# Reading a minibinder interface through its substitutions

The target is an HD domain-containing protein: MKKAKFTSIDQMTTDEWQIIEAFEMQEIKKLPEMIIEQLKLLGKGHHQPYLIDRLQHSLQTATRAYKDNASEEMVIAALIHDIGDNLAAYNHASFAAALIQPYVTEKTYWIVKHHDIFQGYYYWDVLGLDKNSRDKFKSHPYFDECDYFCREWDRPSFDPDYETMSLEDFTPMIERIFTRKPYSVY

The starting minibinder is: LTEEQREYLEEFYDVAVSRVEGATKEYKRMISRAGEYFGPERVKEVYRLDLEEAVRRYSSDIDKVAASL

Predicted structure:
């Protein structure tokens, strides 16, 4: 395998970049399987405090979006919305949003980024927090859809009796979303 | 245009079409619930924003390819 030889990034040549770029293009094709592996890790652990594990929660949220005839992009956003729970417990919504940002619309990005504060409308009273914290966004064009995402898909997805699609059922959708040409985020 | 450049342009077009199709599906879902959950004027505004974004992103992607020629 050809390798770059520079020891400082400012020494990179055009020929060395071509070697690196060719490798990176092959690695980008692996993103769907990496996402699937991270979703599976949400389901690990037999000591979770809920009736269902975090993978099942994610699958229920996506299944509800799918049965509600949401776009494929929005269904995958629902599947991924809590993917940051293990690695980014204090900012999981921002983590998930950043992951999808190059591949989705501004609407989908915004909904995932704010789903934590919007979900809080339904339970933050119990935590002693202001459940109306989302009202700072009340005039935002995506307010109603973010609330709908939380109210209809996220909030009810703790039900062990809900008939839920499998991770394998979503795999072709994951592949389509994450192998298409990304948007520049800059 | 080279064959590689032509393939890149076609990929950007396919993504733009897919996003318009997605936005249209979302519009149909949301407008069917107008009056119960969504105000119909907000639903139309969101659809316009989605379509404008699809066009803007496609134009930006084309500009990047054109700059690389």

All structures and binding effects here are computed predictions, not measurements.

## 1. F12Y/K64Q

Carrying F12Y/K64Q, the binder is predicted to bind about as well as the start, which remains the current lead. Tyrosine in helix 1 rests against target K181 just as phenylalanine does, while position 64 in helix 2 only grazes target S184 either way.

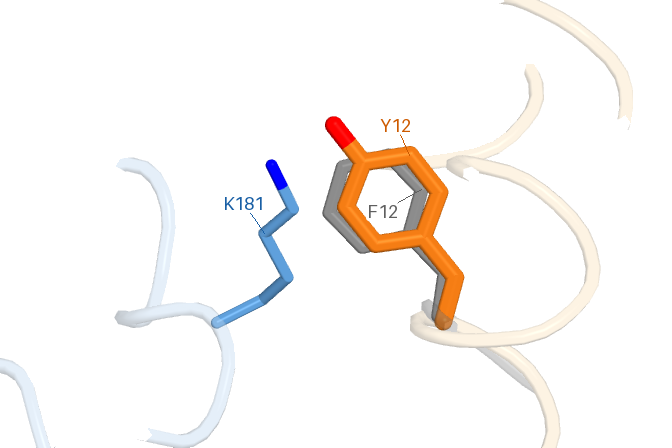
F12Y beside target K181, with the old side chain gray, the new one orange and the target blue. The close-ups each come from a single predicted structure, whose polar contacts are dashed; the text goes by what most predictions agree on, which may be fewer bonds.

## 2. R42K/V46R

With R42K/V46R, predicted affinity falls far below that of the current lead. In helix 2, R42 forms a salt bridge with target D144, and V46 sits against target Y142. The mutant has no reliable placement. A shorter reach at 42 or a bulky charge at 46 could be responsible, but this pair cannot separate them.

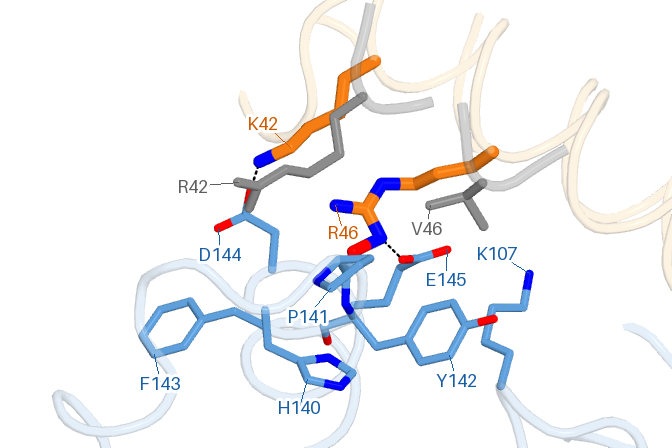
R42K/V46R near target K107, Y142 and D144.

## 3. R19L

R19L is worth a look, because it greatly impairs modelled binding. This helix 1 arginine lies against target Y183 and hydrogen-bonds to it, despite the nearby positive charge of target R180. Leucine cannot make that bond, which may matter in this sequence background, though the mutant's position is too uncertain to tell.

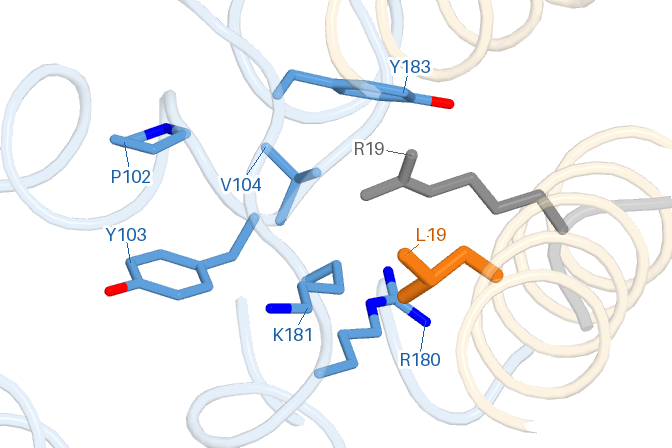
R19L overlaid on the earlier pose, near target R180 and Y183.

## 4. L49Y

There is reason to expect that L49Y makes binding much weaker. L49 in helix 2 makes a nonpolar contact with target P141, and the mutant finds no convincing docking arrangement. Perhaps the larger, rigid ring cannot fit where leucine does.

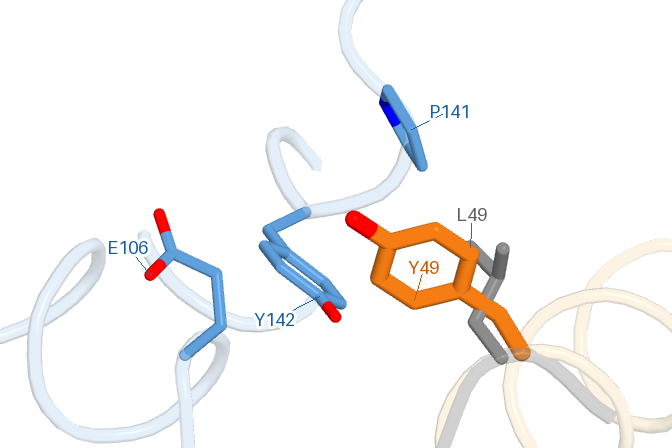
L49Y near target E106, P141 and Y142.

## 5. E26H

Here E26H sharply lowers predicted binding. From helix 1, E26 touches target A70 and hydrogen-bonds to both the backbone and side chain of target S71. The mutant cannot be placed with confidence, plausibly because a mostly neutral ring is a poor replacement for a carboxylate accepting those bonds.

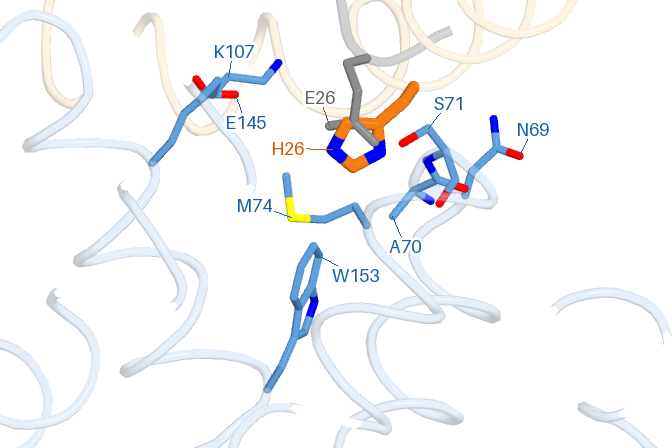
E26H overlaid on the earlier pose, near target A70 and S71.

## 6. V46D

Let's talk about V46D. It badly hurts computed binding, leaving no dependable bound structure. Valine offers target Y142 a small hydrophobic surface, whereas aspartate would probably be costly to strip of water and could repel nearby target E145.

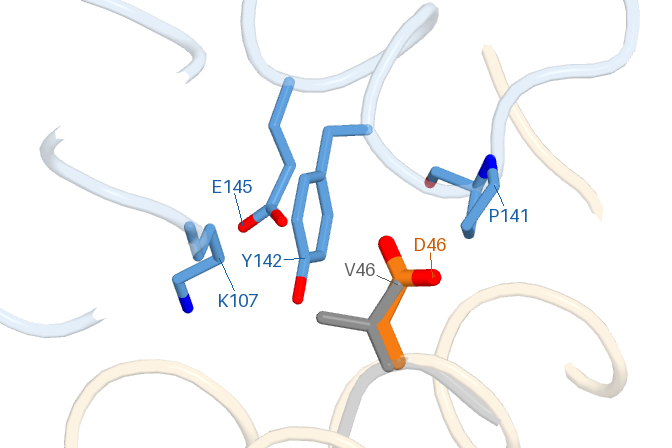
V46D overlaid on the earlier pose, near target Y142 and E145.

## 7. D50A

Carrying D50A, the binder is expected to bind far more weakly than the current lead. D50 in helix 2 forms a salt bridge with target K107, and alanine has neither the charge nor the reach to replace it. No clear binding mode emerges, suggesting that this pair helps anchor the helix.

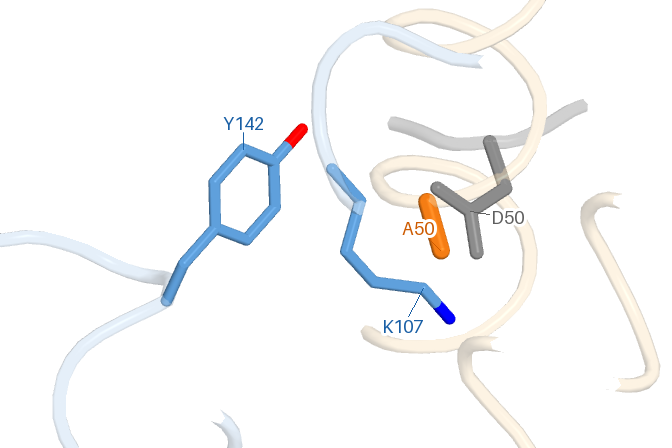
D50A overlaid on the earlier pose, near target K107 and Y142.

## 8. E26Q

With E26Q, modelled affinity drops steeply. Glutamine keeps glutamate's size and would remove its possible repulsion with target E145, yet the complex becomes uncertain. Taken with E26H, this suggests that the site around target S71 prefers a negatively charged hydrogen-bond acceptor.

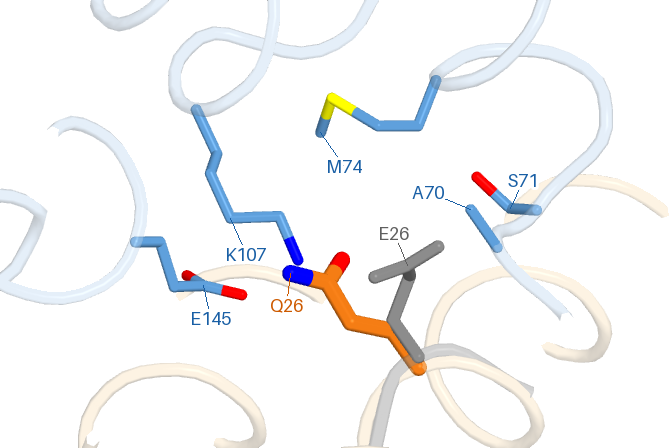
E26Q overlaid on the earlier pose, near target S71, K107 and E145.

## 9. Y8M/G39S

Y8M/G39S deserves a look, because it improves predicted binding and becomes the current lead. In helix 1, Y8 leans on target K181, while M8 has no stable partner. In the loop, S39 brushes target D144, where glycine has no lasting contact.

Elsewhere, binder V46 gains contact with target K107 and binder L49 with target Y142, while binder R56 loses its salt bridge to target E106. Helix 2 may be settling more snugly, but neither substitution can be credited alone.

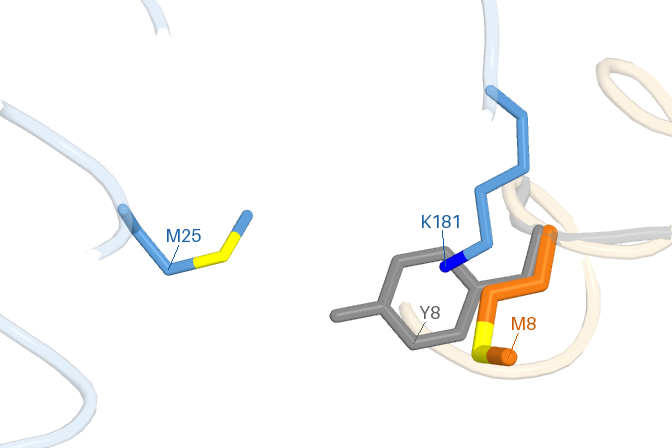
Y8M with target M25 and K181.

## 10. V46R

Expect V46R to make binding much weaker than in the current lead. V46 now nestles among target K107, P141 and Y142, and the arginine mutant has no trustworthy placement. Since aspartate also fares badly, the site probably needs a compact nonpolar group. This substitution alone could account for mutant 2, although the background differs.

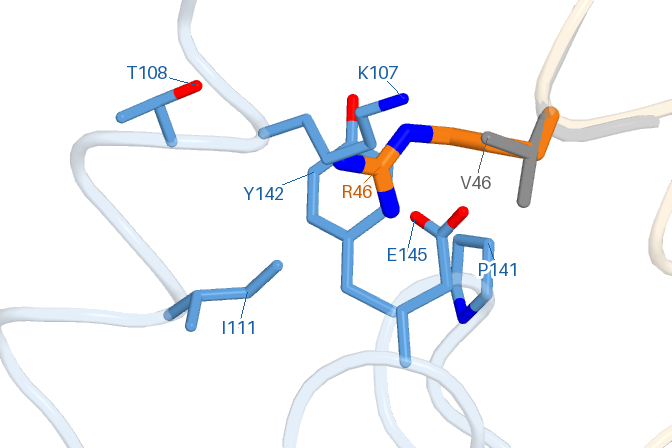
V46R overlaid on the earlier pose, near target K107, P141 and Y142.

## 11. E26D

Here E26D raises computed binding, and it joins Y8M/G39S in the current lead. Aspartate keeps the hydrogen bonds to target S71, gains a salt bridge with target K107 and no longer sits close to target E145. The shorter side chain apparently puts the same charge in a better spot.

The surrounding packing shifts too: binder R29 and M30 pick up target Y148, for example, while binder Y37 lets go of it.

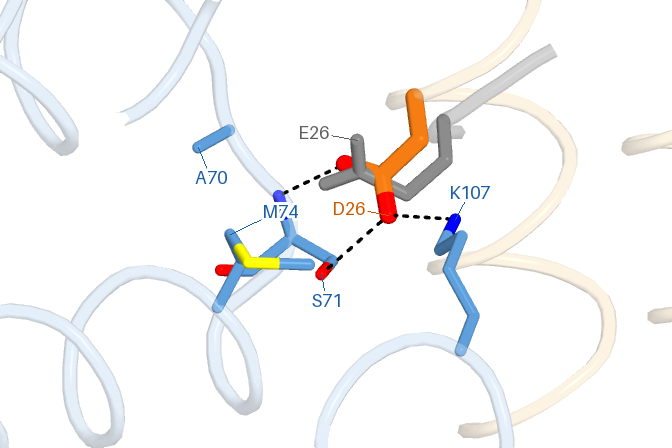
E26D near target A70, S71 and K107.

## 12. S39R/E53T

Consider S39R/E53T. It severely hurts predicted binding. R39 gains a salt bridge and a backbone hydrogen bond to target D144. In helix 2, however, E53 lies across target T105 and E106 and hydrogen-bonds to the E106 backbone, whereas threonine hardly reaches E106. Binder D26 also ends up near the like charge of target E145. Losing the E53 contacts is a plausible cause, though neither substitution is tested alone.

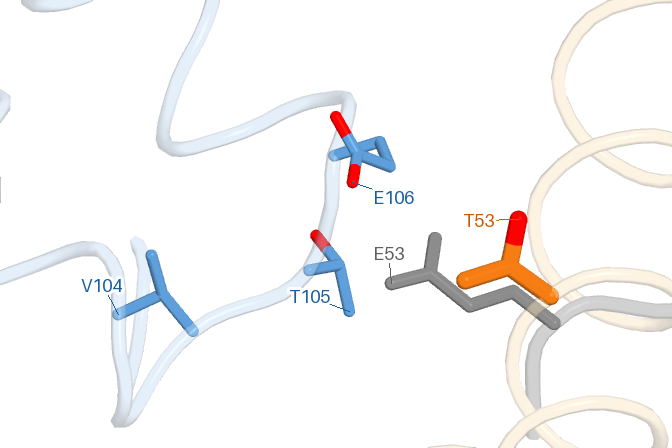
E53T near target V104, T105 and E106.

## 13. F12G/R19L

Carrying F12G/R19L, the binder improves on the current lead in modelled binding, and both substitutions are kept. G12 gives up most of the contact with target K181. L19 loses arginine's hydrogen bonds to target Y183 and the Y103 backbone, but also removes a positive charge beside target R180. Meanwhile, target K181 gains packing from binder V15 and a salt bridge from binder D61.

R19L alone does very poorly in mutant 3, so context evidently matters. The contacts don't settle whether F12G or the earlier substitutions make the difference.

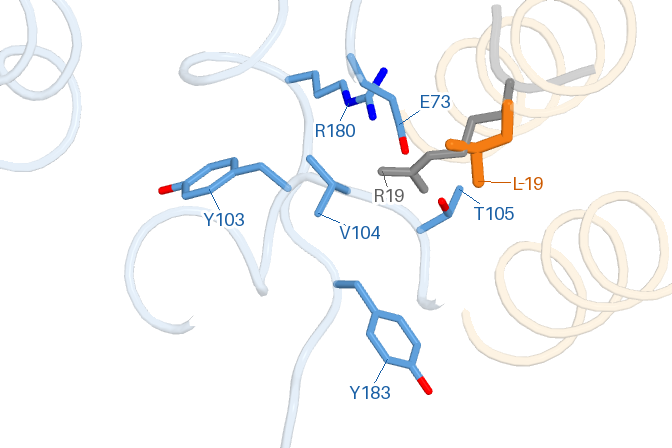
R19L near target E73, T105, R180 and Y183.

## 14. R57F

With R57F, predicted affinity decreases relative to the current lead. R57 in helix 2 hydrogen-bonds to the backbone of target V104 and rests on target Y183. Phenylalanine spreads over target K181, P182 and Y183 but cannot donate that bond. The added packing seems not to repay the loss.

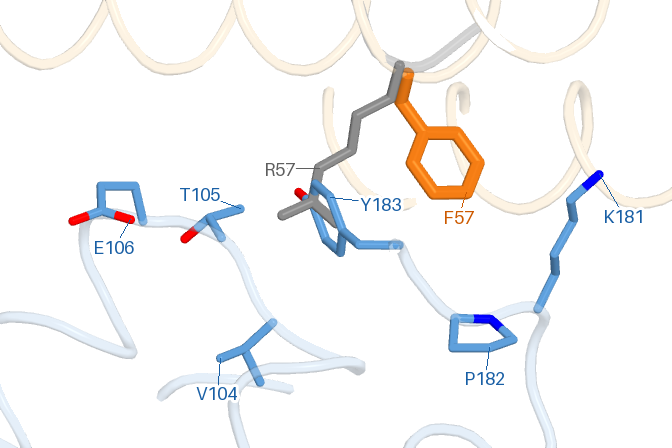
R57F near target V104, K181, P182 and Y183.

## 15. F38A

F38A is worth a look, because it leaves computed binding about the same, so the current lead stands. Alanine at this loop position keeps contact with target D144 but loses target Y148. Binder R33 gains a salt bridge with target E152 and binder R42 reaches target P141, which may compensate.

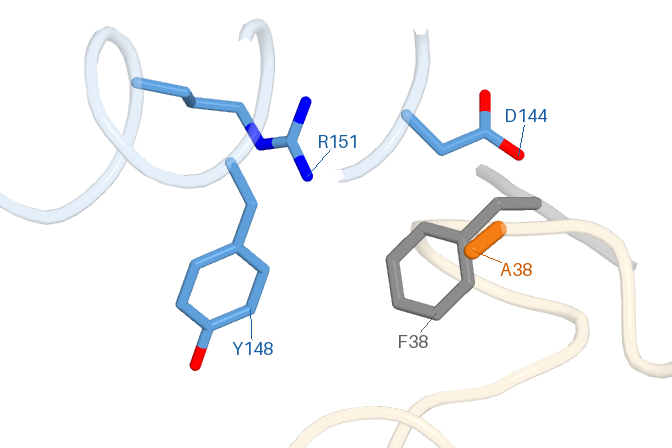
F38A near target D144, Y148 and R151.

## What this target wants

The best design overall is mutant 13, which carries Y8M/F12G/R19L/E26D/G39S and is predicted to bind far better than the start: LTEEQREMLEEGYDVAVSLVEGATKDYKRMISRAGEYFSPERVKEVYRLDLEEAVRRYSSDIDKVAASL

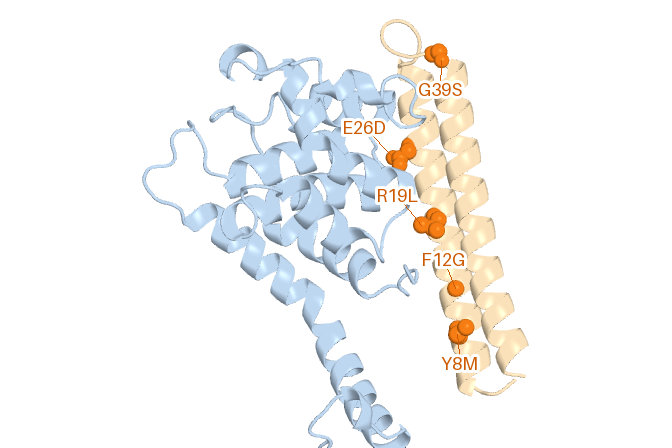
The final complex, with the target pale blue, the binder pale orange and side chains that differ from the start as orange spheres.

The predictions favor a carboxylate at binder position 26, preferably aspartate, to engage target S71 and K107, with binder D50 pairing with the same lysine. They also favor modest aliphatic side chains, V46 and L49, against target P141 and Y142. Long polar residues that reach the target backbone look useful, as with R57 and, less certainly, E53. Binder R33 and R42 form salt bridges to target D68 and D144 respectively, though neither is tested on its own.

The substitutions to avoid, according to these predictions, are those that neutralize 26 or 50, put a charge at 46, or bring an aromatic ring to 49 or 57. The ring at 38 appears dispensable, and leucine at 19 has to be judged together with the rest of the sequence.